User: The target is an RCK N-terminal domain-containing protein from Bacteroidota.

Target sequence: MQYNLTVAILGAGSEVGQLIAQKIALKYPLLLMDNSEEKLNQVKELVVKNHPTAQVEMVVCSKDASWEGDIIIIAADQIGEQEAIATKINEVTTCKTVIQIKQASSDTVTLQNILPYSKFISVDWAITAAIVEGNDESSLSITGEIVQLCGLKPIFKKSLI

Starting minibinder: SSNLTAEELKEEMEEFMEELGYTNLEEVVELARKLVRGEYKNDPNPEPFAYLIEFAKEYYGGDYEEFHNDLMHLAVREERKERRQ

The predicted pose of the binder on its target:
């Protein structure tokens, strides 16, 4: 078991990405990546303002963030952006926990087909609860903790393969 | 599970790199990734894979995923110690 896990948030400028960054910053060192430099600066500034002792770094590209991070959260707003991110990080996320945040509608496009070698978790993010689905027990547990830190009740579901 | 400490793994991989002409741990992680994915079978250069397969058998019980994950964590830690170098 690792003593100090680093979390990479890809699409950290999204509404849910910003919330996750704010809520977990005291527990995990963060690597923040977003295509909008302006949003990324705003997210880091807010996290550091609210949590001056947090370890937060901005990373230029998703591949570098995913190489360095232990847990990878894909939080971009749009499914097409999530698919582009997943394609870029495929090689460096072999055997890593990758968490897809399903934000808009119950879009059923699954990134798992793009990331067949990762420990893939999907999160259906609702108002008071989140459905956390995957087949790796440690990845489900860590994801549930993150969801709970964000103020939602995690509901666990094993993936069918 | 591995019987190696992180330092022992580092020493073994430094020896491997010196003998086979690699310059950093990221290159070794790429080789281990190919072991996990089965892609080594199509690689035109079999020598490094023969070495790493025997290494994984000896220290990881042939579990390429566990070997790869230990290497990846080691590589990231070494990069952090060097702080951008």
């Amino acid at each position: 078991m690792q003593y100090n896990l680093t979390v990479a948030i890809l699409g950290a400028g999204s509404e849910v990405g910003q919330l996750i960054a704010q809520k977990i910053a005291l527990k995990y060192p963060l690597l923040l990546m977003d295509n909008s430099e302006e949003k990324l600066n705003q997210v880091k500034e807010l996290v550091v303002k609210n949590h001056p002792t947090a370890q937060v770094e901005m990373v230029v590209c998703s591949k570098d963030a995913s190489w360095e991070g232990d847990i990878i959260i894909i939080a971009a707003d749009q499914i097409g952006e999530q698919e582009a991110i997943a394609t870029k990080i495929n090689e460096v996320t072999t055997c890593k926990t990758v968490i897809q945040i399903k934000q808009a509608s119950s879009d059923t496009v699954t990134l798992q087909n793009i990331l067949p070698y990762s420990k893939f978790i999907s999160v259906d993010w609702a108002i008071t609860a989140a459905i956390v689905e995957g087949n790796d027990e440690s990845s489900l547990s860590i994801t549930g903790e993150i969801v709970q830190l964000c103020g939602l009740k995690p509901i666990f579901k094993k993936s069918l393969i | 599970s591995s019987n190696l400490t992180a330092e022992e793994l580092k020493e073994e991989m430094e020896e491997f790199m010196e003998e086979l002409g690699y310059t950093n741990l990221e290159e070794v992680v790429e080789l281990a990734r190919k072991l996990v994915r089965g892609e080594y079978k199509n690689d035109p250069n079999p020598e490094p894979f023969a070495y790493l397969i025997e290494f994984a058998k000896e220290y990881y019980g042939g579990d390429y995923e566990e070997f790869h994950n230990d290497l990846m964590h080691l590589a990231v830690r070494e990069e952090r110690k060097e702080r951008r170098q």

Reply: Every structure here, and every verdict on whether binding rises, falls or holds, is computed rather than measured.

User: Is this binder improved by leucine in place of Arg37 and alanine in place of Val76?

Reply: It appears not; predicted binding worsens. Arg37, on the binder's second helix, hydrogen-bonds to target Asn90 and Thr94, which leucine's side chain cannot do. Val76, on the fourth, rests against target Trp67 and Glu68, and alanine is smaller. Either loss could matter. The starting design remains the baseline.

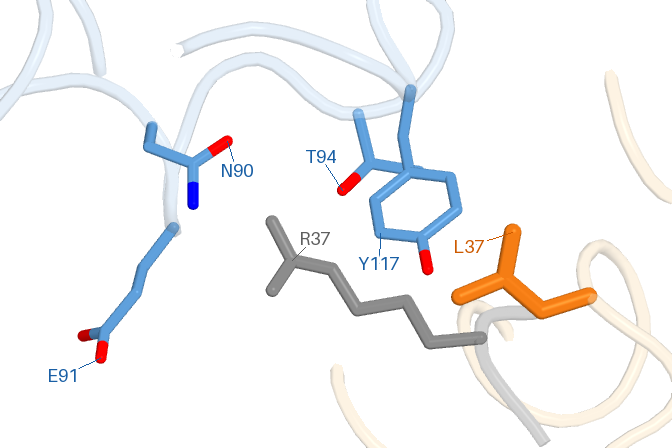
Leucine replacing Arg37 near target Asn90 and Thr94, with the old side chain gray, the new one orange and target residues blue. Only one of the repeated predictions is pictured each time, with dashes for its possible hydrogen bonds; the discussion ignores those that don't recur across predictions.

User: Explain how asparagine in place of Val76 and tryptophan in place of Glu79 change binding.

Reply: They leave predicted binding about as is. Asparagine still touches target Trp67 and adds a hydrogen bond to its backbone, while tryptophan trades Glu79's bond to Trp67 for contact with target Glu68. Gains and losses may cancel, and neither mutation is kept.

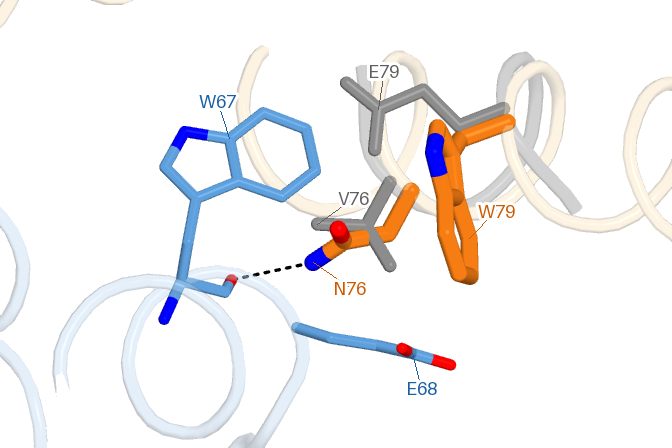
Asparagine replacing Val76 and tryptophan replacing Glu79, beside target Trp67 and Glu68.

User: What verdict would you give glutamine in place of Val36 with tyrosine in place of Arg37?

Reply: Unfavourable; predicted binding goes down, with no reliable placement on the target. Val36 offers a compact nonpolar surface to target Thr94 and Cys95. Polar glutamine may fit poorly there, and tyrosine probably cannot reproduce arginine's hydrogen bonds. Both are dropped.

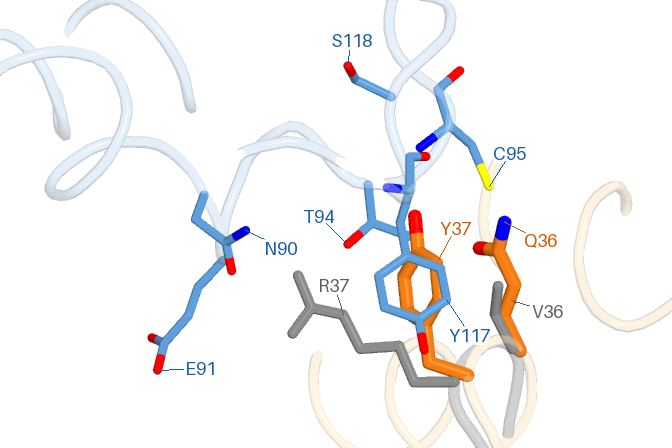
Glutamine replacing Val36 and tyrosine replacing Arg37, overlaid on the baseline pose near target Asn90, Thr94 and Cys95.

User: Suppose I introduce phenylalanine in place of Val29, isoleucine in place of Lys57 and glutamate in place of Asn69. What happens?

Reply: Binding is predicted to decrease, so the baseline stands. Val29 lies against target Trp67, where phenylalanine may be too bulky. Asn69 only grazes target Thr94, Cys95 and Lys119, and Lys57 has no lasting contact. The individual effects cannot be separated.

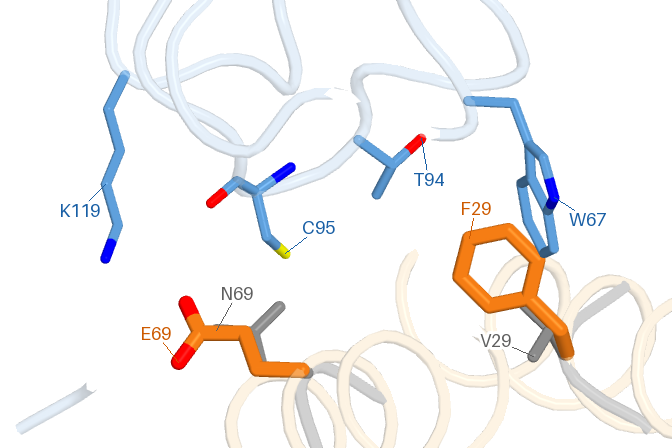
Phenylalanine replacing Val29 and glutamate replacing Asn69, overlaid on the baseline pose near target Trp67 and Lys119.

User: Would tryptophan in place of Met72 tighten or loosen the grip?

Reply: Loosen it, the prediction says. Flexible Met72, on the fourth helix, leans on target Lys96. With tryptophan the docking becomes uncertain, perhaps because its broad double ring does not fit. Methionine stays.

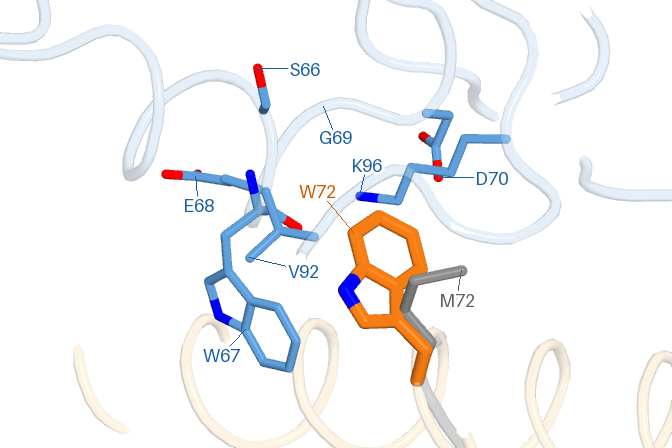
Tryptophan replacing Met72, overlaid on the baseline pose near target Trp67 and Lys96.

User: Is the binder improved by asparagine in place of Arg37?

Reply: It appears not; modelled binding worsens and the variant is discarded. Arginine bonds to target Asn90 and Thr94 while touching Tyr117. Asparagine can hydrogen-bond too, so its shorter reach or missing charge may be the problem.

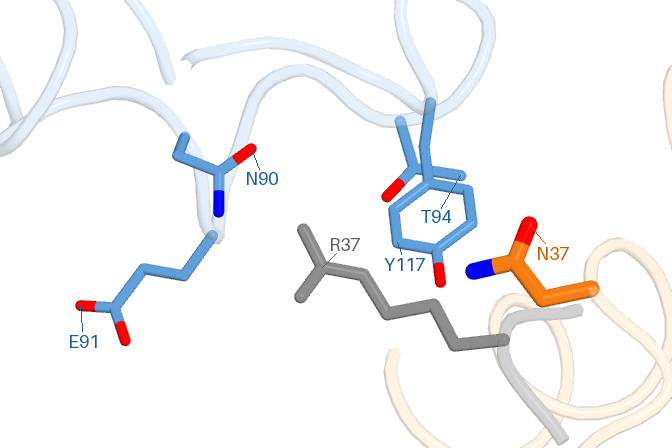
Asparagine replacing Arg37 near target Asn90, Thr94 and Tyr117.

User: How do tyrosine in place of Arg37 and serine in place of Met72 change binding?

Reply: They erode predicted binding, and neither is kept. Arginine's bonding group is gone again, and little serine probably cannot cover target Lys96 as methionine does. No dependable complex emerges to show which matters more.

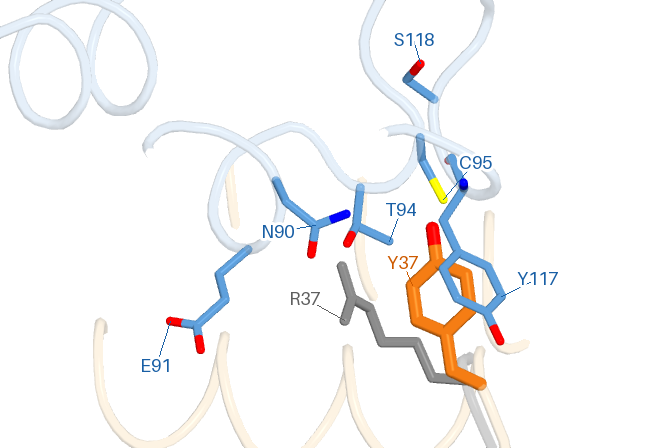
Tyrosine replacing Arg37, overlaid on the baseline pose near target Asn90, Thr94 and Tyr117.

User: What is your verdict on threonine in place of His68?

Reply: Favourable; predicted binding goes up, making this the baseline. Binder His68 touches target Thr94, whereas threonine makes no stable contact. Binder Arg33 shifts its backbone bond from target Glu91 to Val92 and reaches Trp67, but binder Glu65 loses its salt bridge to target Lys119. These trades do not clearly explain the gain.

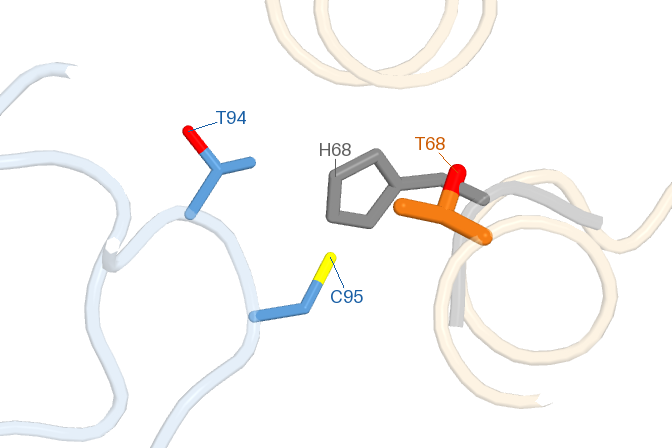
Threonine replacing His68 near target Thr94 and Cys95.

User: What happens if I introduce histidine in place of Thr68, tyrosine in place of Met72 and glutamine in place of Arg77?

Reply: Predicted binding increases, and all three carry forward. Tyrosine keeps the contact with target Lys96, adds one with Trp67, and hydrogen-bonds to Lys96 and the backbone of target Trp67, Glu68 and Gly69. A single ring tipped with a hydroxyl may suit this polar stretch better than tryptophan. However, Gln77 also picks up target Tyr3, and Glu65's salt bridge returns as His68 is restored, so the credit cannot be assigned.

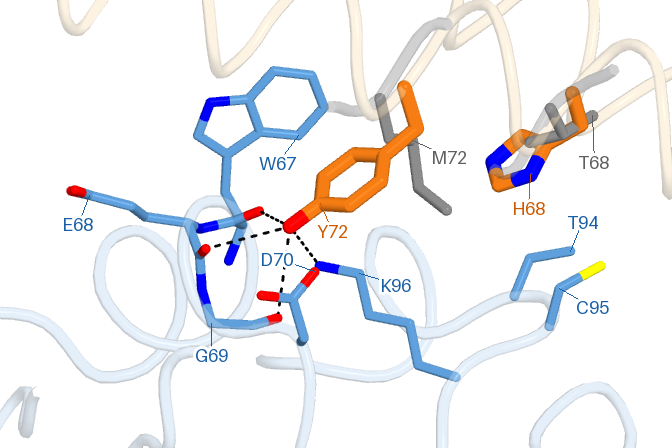
Tyrosine replacing Met72 and histidine replacing Thr68, near target Trp67, Gly69, Thr94 and Lys96.

User: Would valine in place of Ala56 tighten or loosen the grip?

Reply: Tighten it, by the prediction, so valine joins the baseline. Neither residue, on the third helix, steadily touches the target. Hydrogen bonds shift elsewhere, with binder Asp70 gaining one to target Tyr3 and binder Tyr72 one to target Asp70. Altered packing within the binder is a possible cause.

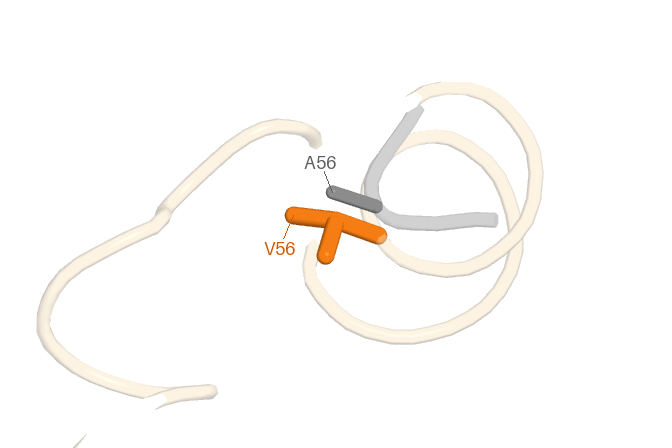
Valine replacing Ala56, with no target residue close enough to draw.

User: Is the binder improved by lysine in place of Glu12 and alanine in place of Glu30?

Reply: It appears so; predicted binding improves and both are kept. Binder Glu30 sits near target Glu91, and alanine plausibly relieves the repulsion between their negative charges. Position 12, on the first helix, makes no lasting contact either way, though it may still contribute.

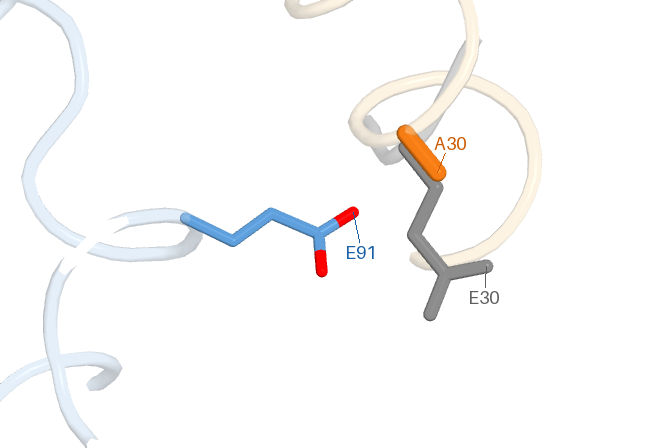
Alanine replacing Glu30 near target Glu91.

User: Explain how phenylalanine in place of Asp70 and valine in place of Arg80 change binding.

Reply: They sharply erode predicted binding and are dropped. Binder Asp70 touches target Met1 and hydrogen-bonds to Tyr3, while Arg80 forms a salt bridge with target Glu68. Nonpolar side chains can supply neither the bond nor the bridge, which may be why the placement becomes unreliable.

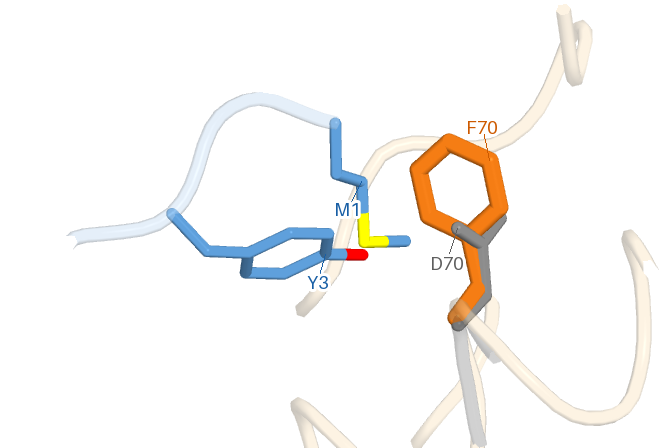
Phenylalanine replacing Asp70, overlaid on the baseline pose near target Met1 and Tyr3.

User: What verdict would you give valine in place of Arg33, tyrosine in place of Arg37 and leucine in place of Glu65?

Reply: Very unfavourable; computed binding drops steeply, so the baseline holds. Arg33 bonds to the backbone of target Glu91, Arg37 to Asn90 and Thr94, and Glu65 pairs with target Lys119. Losing these charged groups together probably leaves this side of the interface poorly anchored.

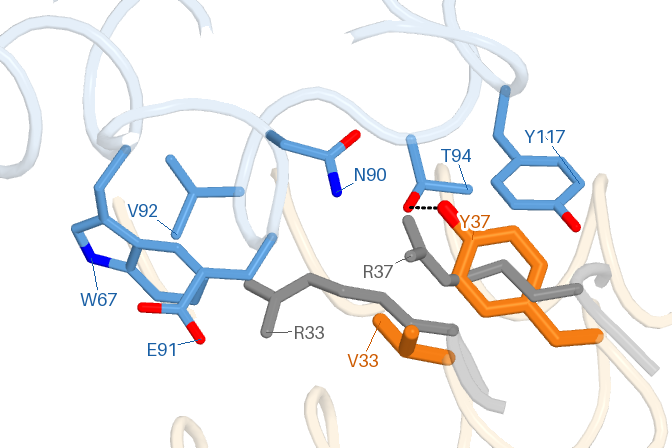
Valine replacing Arg33 and tyrosine replacing Arg37, near target Asn90, Glu91 and Thr94.

User: Suppose I introduce glutamate in place of Arg33 and phenylalanine in place of Tyr72. What happens?

Reply: Predicted binding decreases greatly, and neither is retained. Glutamate puts a negative charge beside target Glu91, and phenylalanine lacks the hydroxyl that lets Tyr72 bond to target Asp70. Either could be responsible.

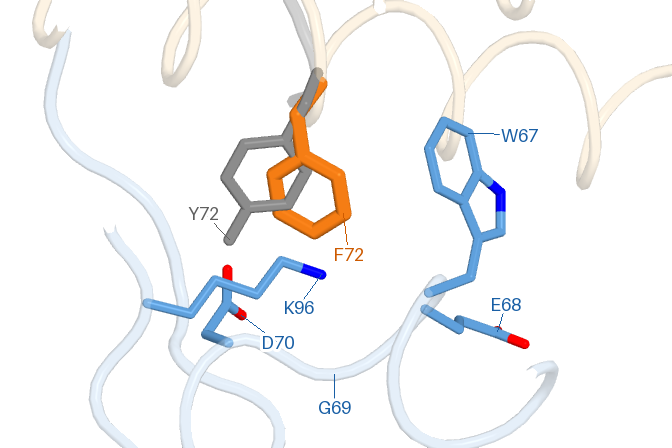
Phenylalanine replacing Tyr72 near target Asp70 and Lys96.

User: Would serine in place of Asn24 and lysine in place of Glu26 tighten or loosen the grip?

Reply: They are predicted to tighten it, and both enter the baseline. Position 24 lies in a loop with no steady target contact. Lysine rests on target Trp67 as glutamate does, but a positive charge may better suit that aromatic ring. Binder Tyr72 also regains contact with Trp67 and bonds to the backbone of target Trp67 and Glu68.

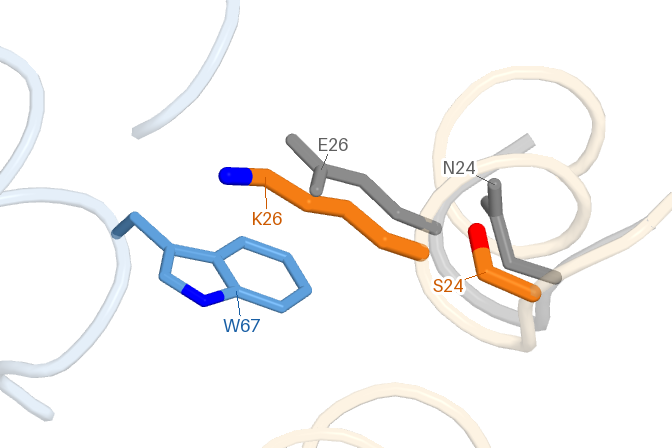
Serine replacing Asn24 and lysine replacing Glu26, with target Trp67.

User: Is the binder improved by proline in place of Tyr72 and leucine in place of Arg80?

Reply: It appears not; predicted binding is far worse, and both are dropped. Proline removes tyrosine's hydrogen-bond network and may kink the fourth helix. Leucine cannot replace Arg80's bond to target Thr6 or its salt bridge with target Glu68.

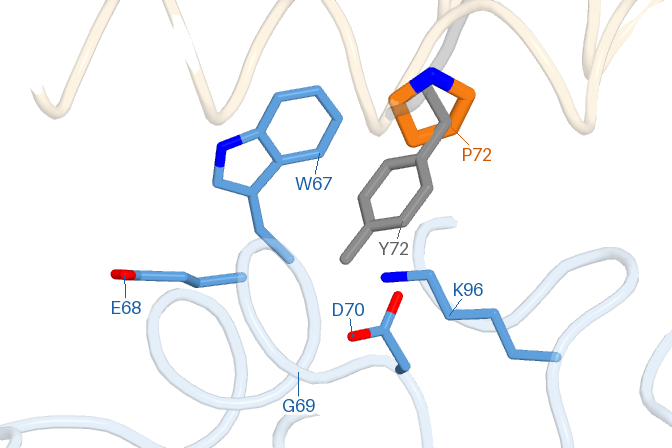
Proline replacing Tyr72, overlaid on the baseline pose near target Trp67, Gly69 and Lys96.

User: How does lysine in place of Arg33 change binding?

Reply: It erodes predicted binding severely, so arginine stays. Lysine keeps the charge, the backbone bond to target Glu91 and contact with Thr94, but no longer packs against Glu91 or Val92. Binder Arg37 also loses its bonds to target Asn90 and Tyr117. Arginine's broad, flat tip seems to matter beyond its charge.

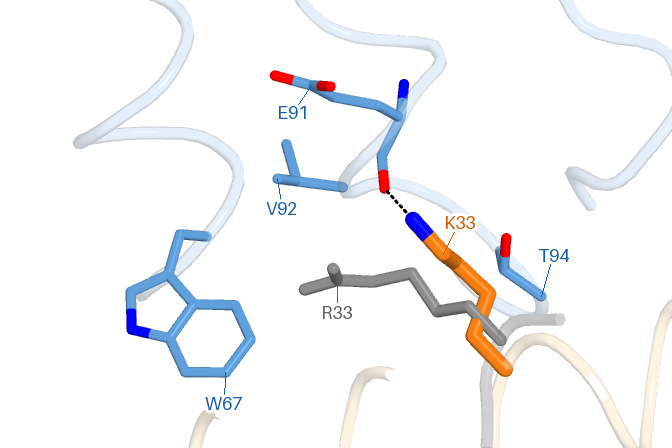
Lysine replacing Arg33 near target Glu91, Val92 and Thr94.

User: Which design is best overall?

Reply: The baseline carrying Lys12, Ser24, Lys26, Ala30, Val56, Tyr72 and Gln77, with His68 restored. It is predicted to bind far better than the start, through a confidently modelled interface.

Final sequence: SSNLTAEELKEKMEEFMEELGYTSLKEVVALARKLVRGEYKNDPNPEPFAYLIEFVKEYYGGDYEEFHNDLYHLAVQEERKERRQ

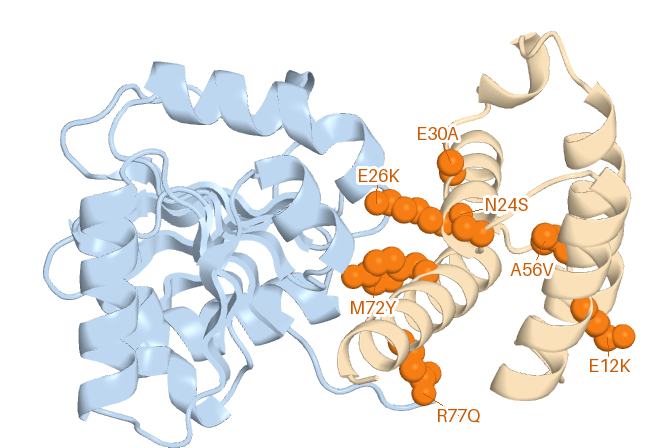
The final complex, with the target pale blue, the binder pale orange and side chains that differ from the start as orange spheres.

User: What does this target want from a binder?

Reply: The predictions favour arginines at binder positions 33 and 37, reaching the target from Asn90 to Thr94, with Val36 against Thr94 and Cys95. They also favour surrounding target Trp67 with binder Lys26, Val29, Ala75, Val76 and Glu79, though the last two tolerate a joint swap. Tyrosine at 72 appears well suited to bonding with the target backbone there and with Lys96. At the edges, binder Glu65 pairs with target Lys119, and Arg80 and Arg83 with target Glu68, although Glu65 and Arg80 are never mutated alone.

The predictions argue against replacing Arg37, against even lysine at 33, and against tryptophan at 72. More tentatively, they disfavour negative charge near target Glu91 and nonpolar replacements for charged contacts.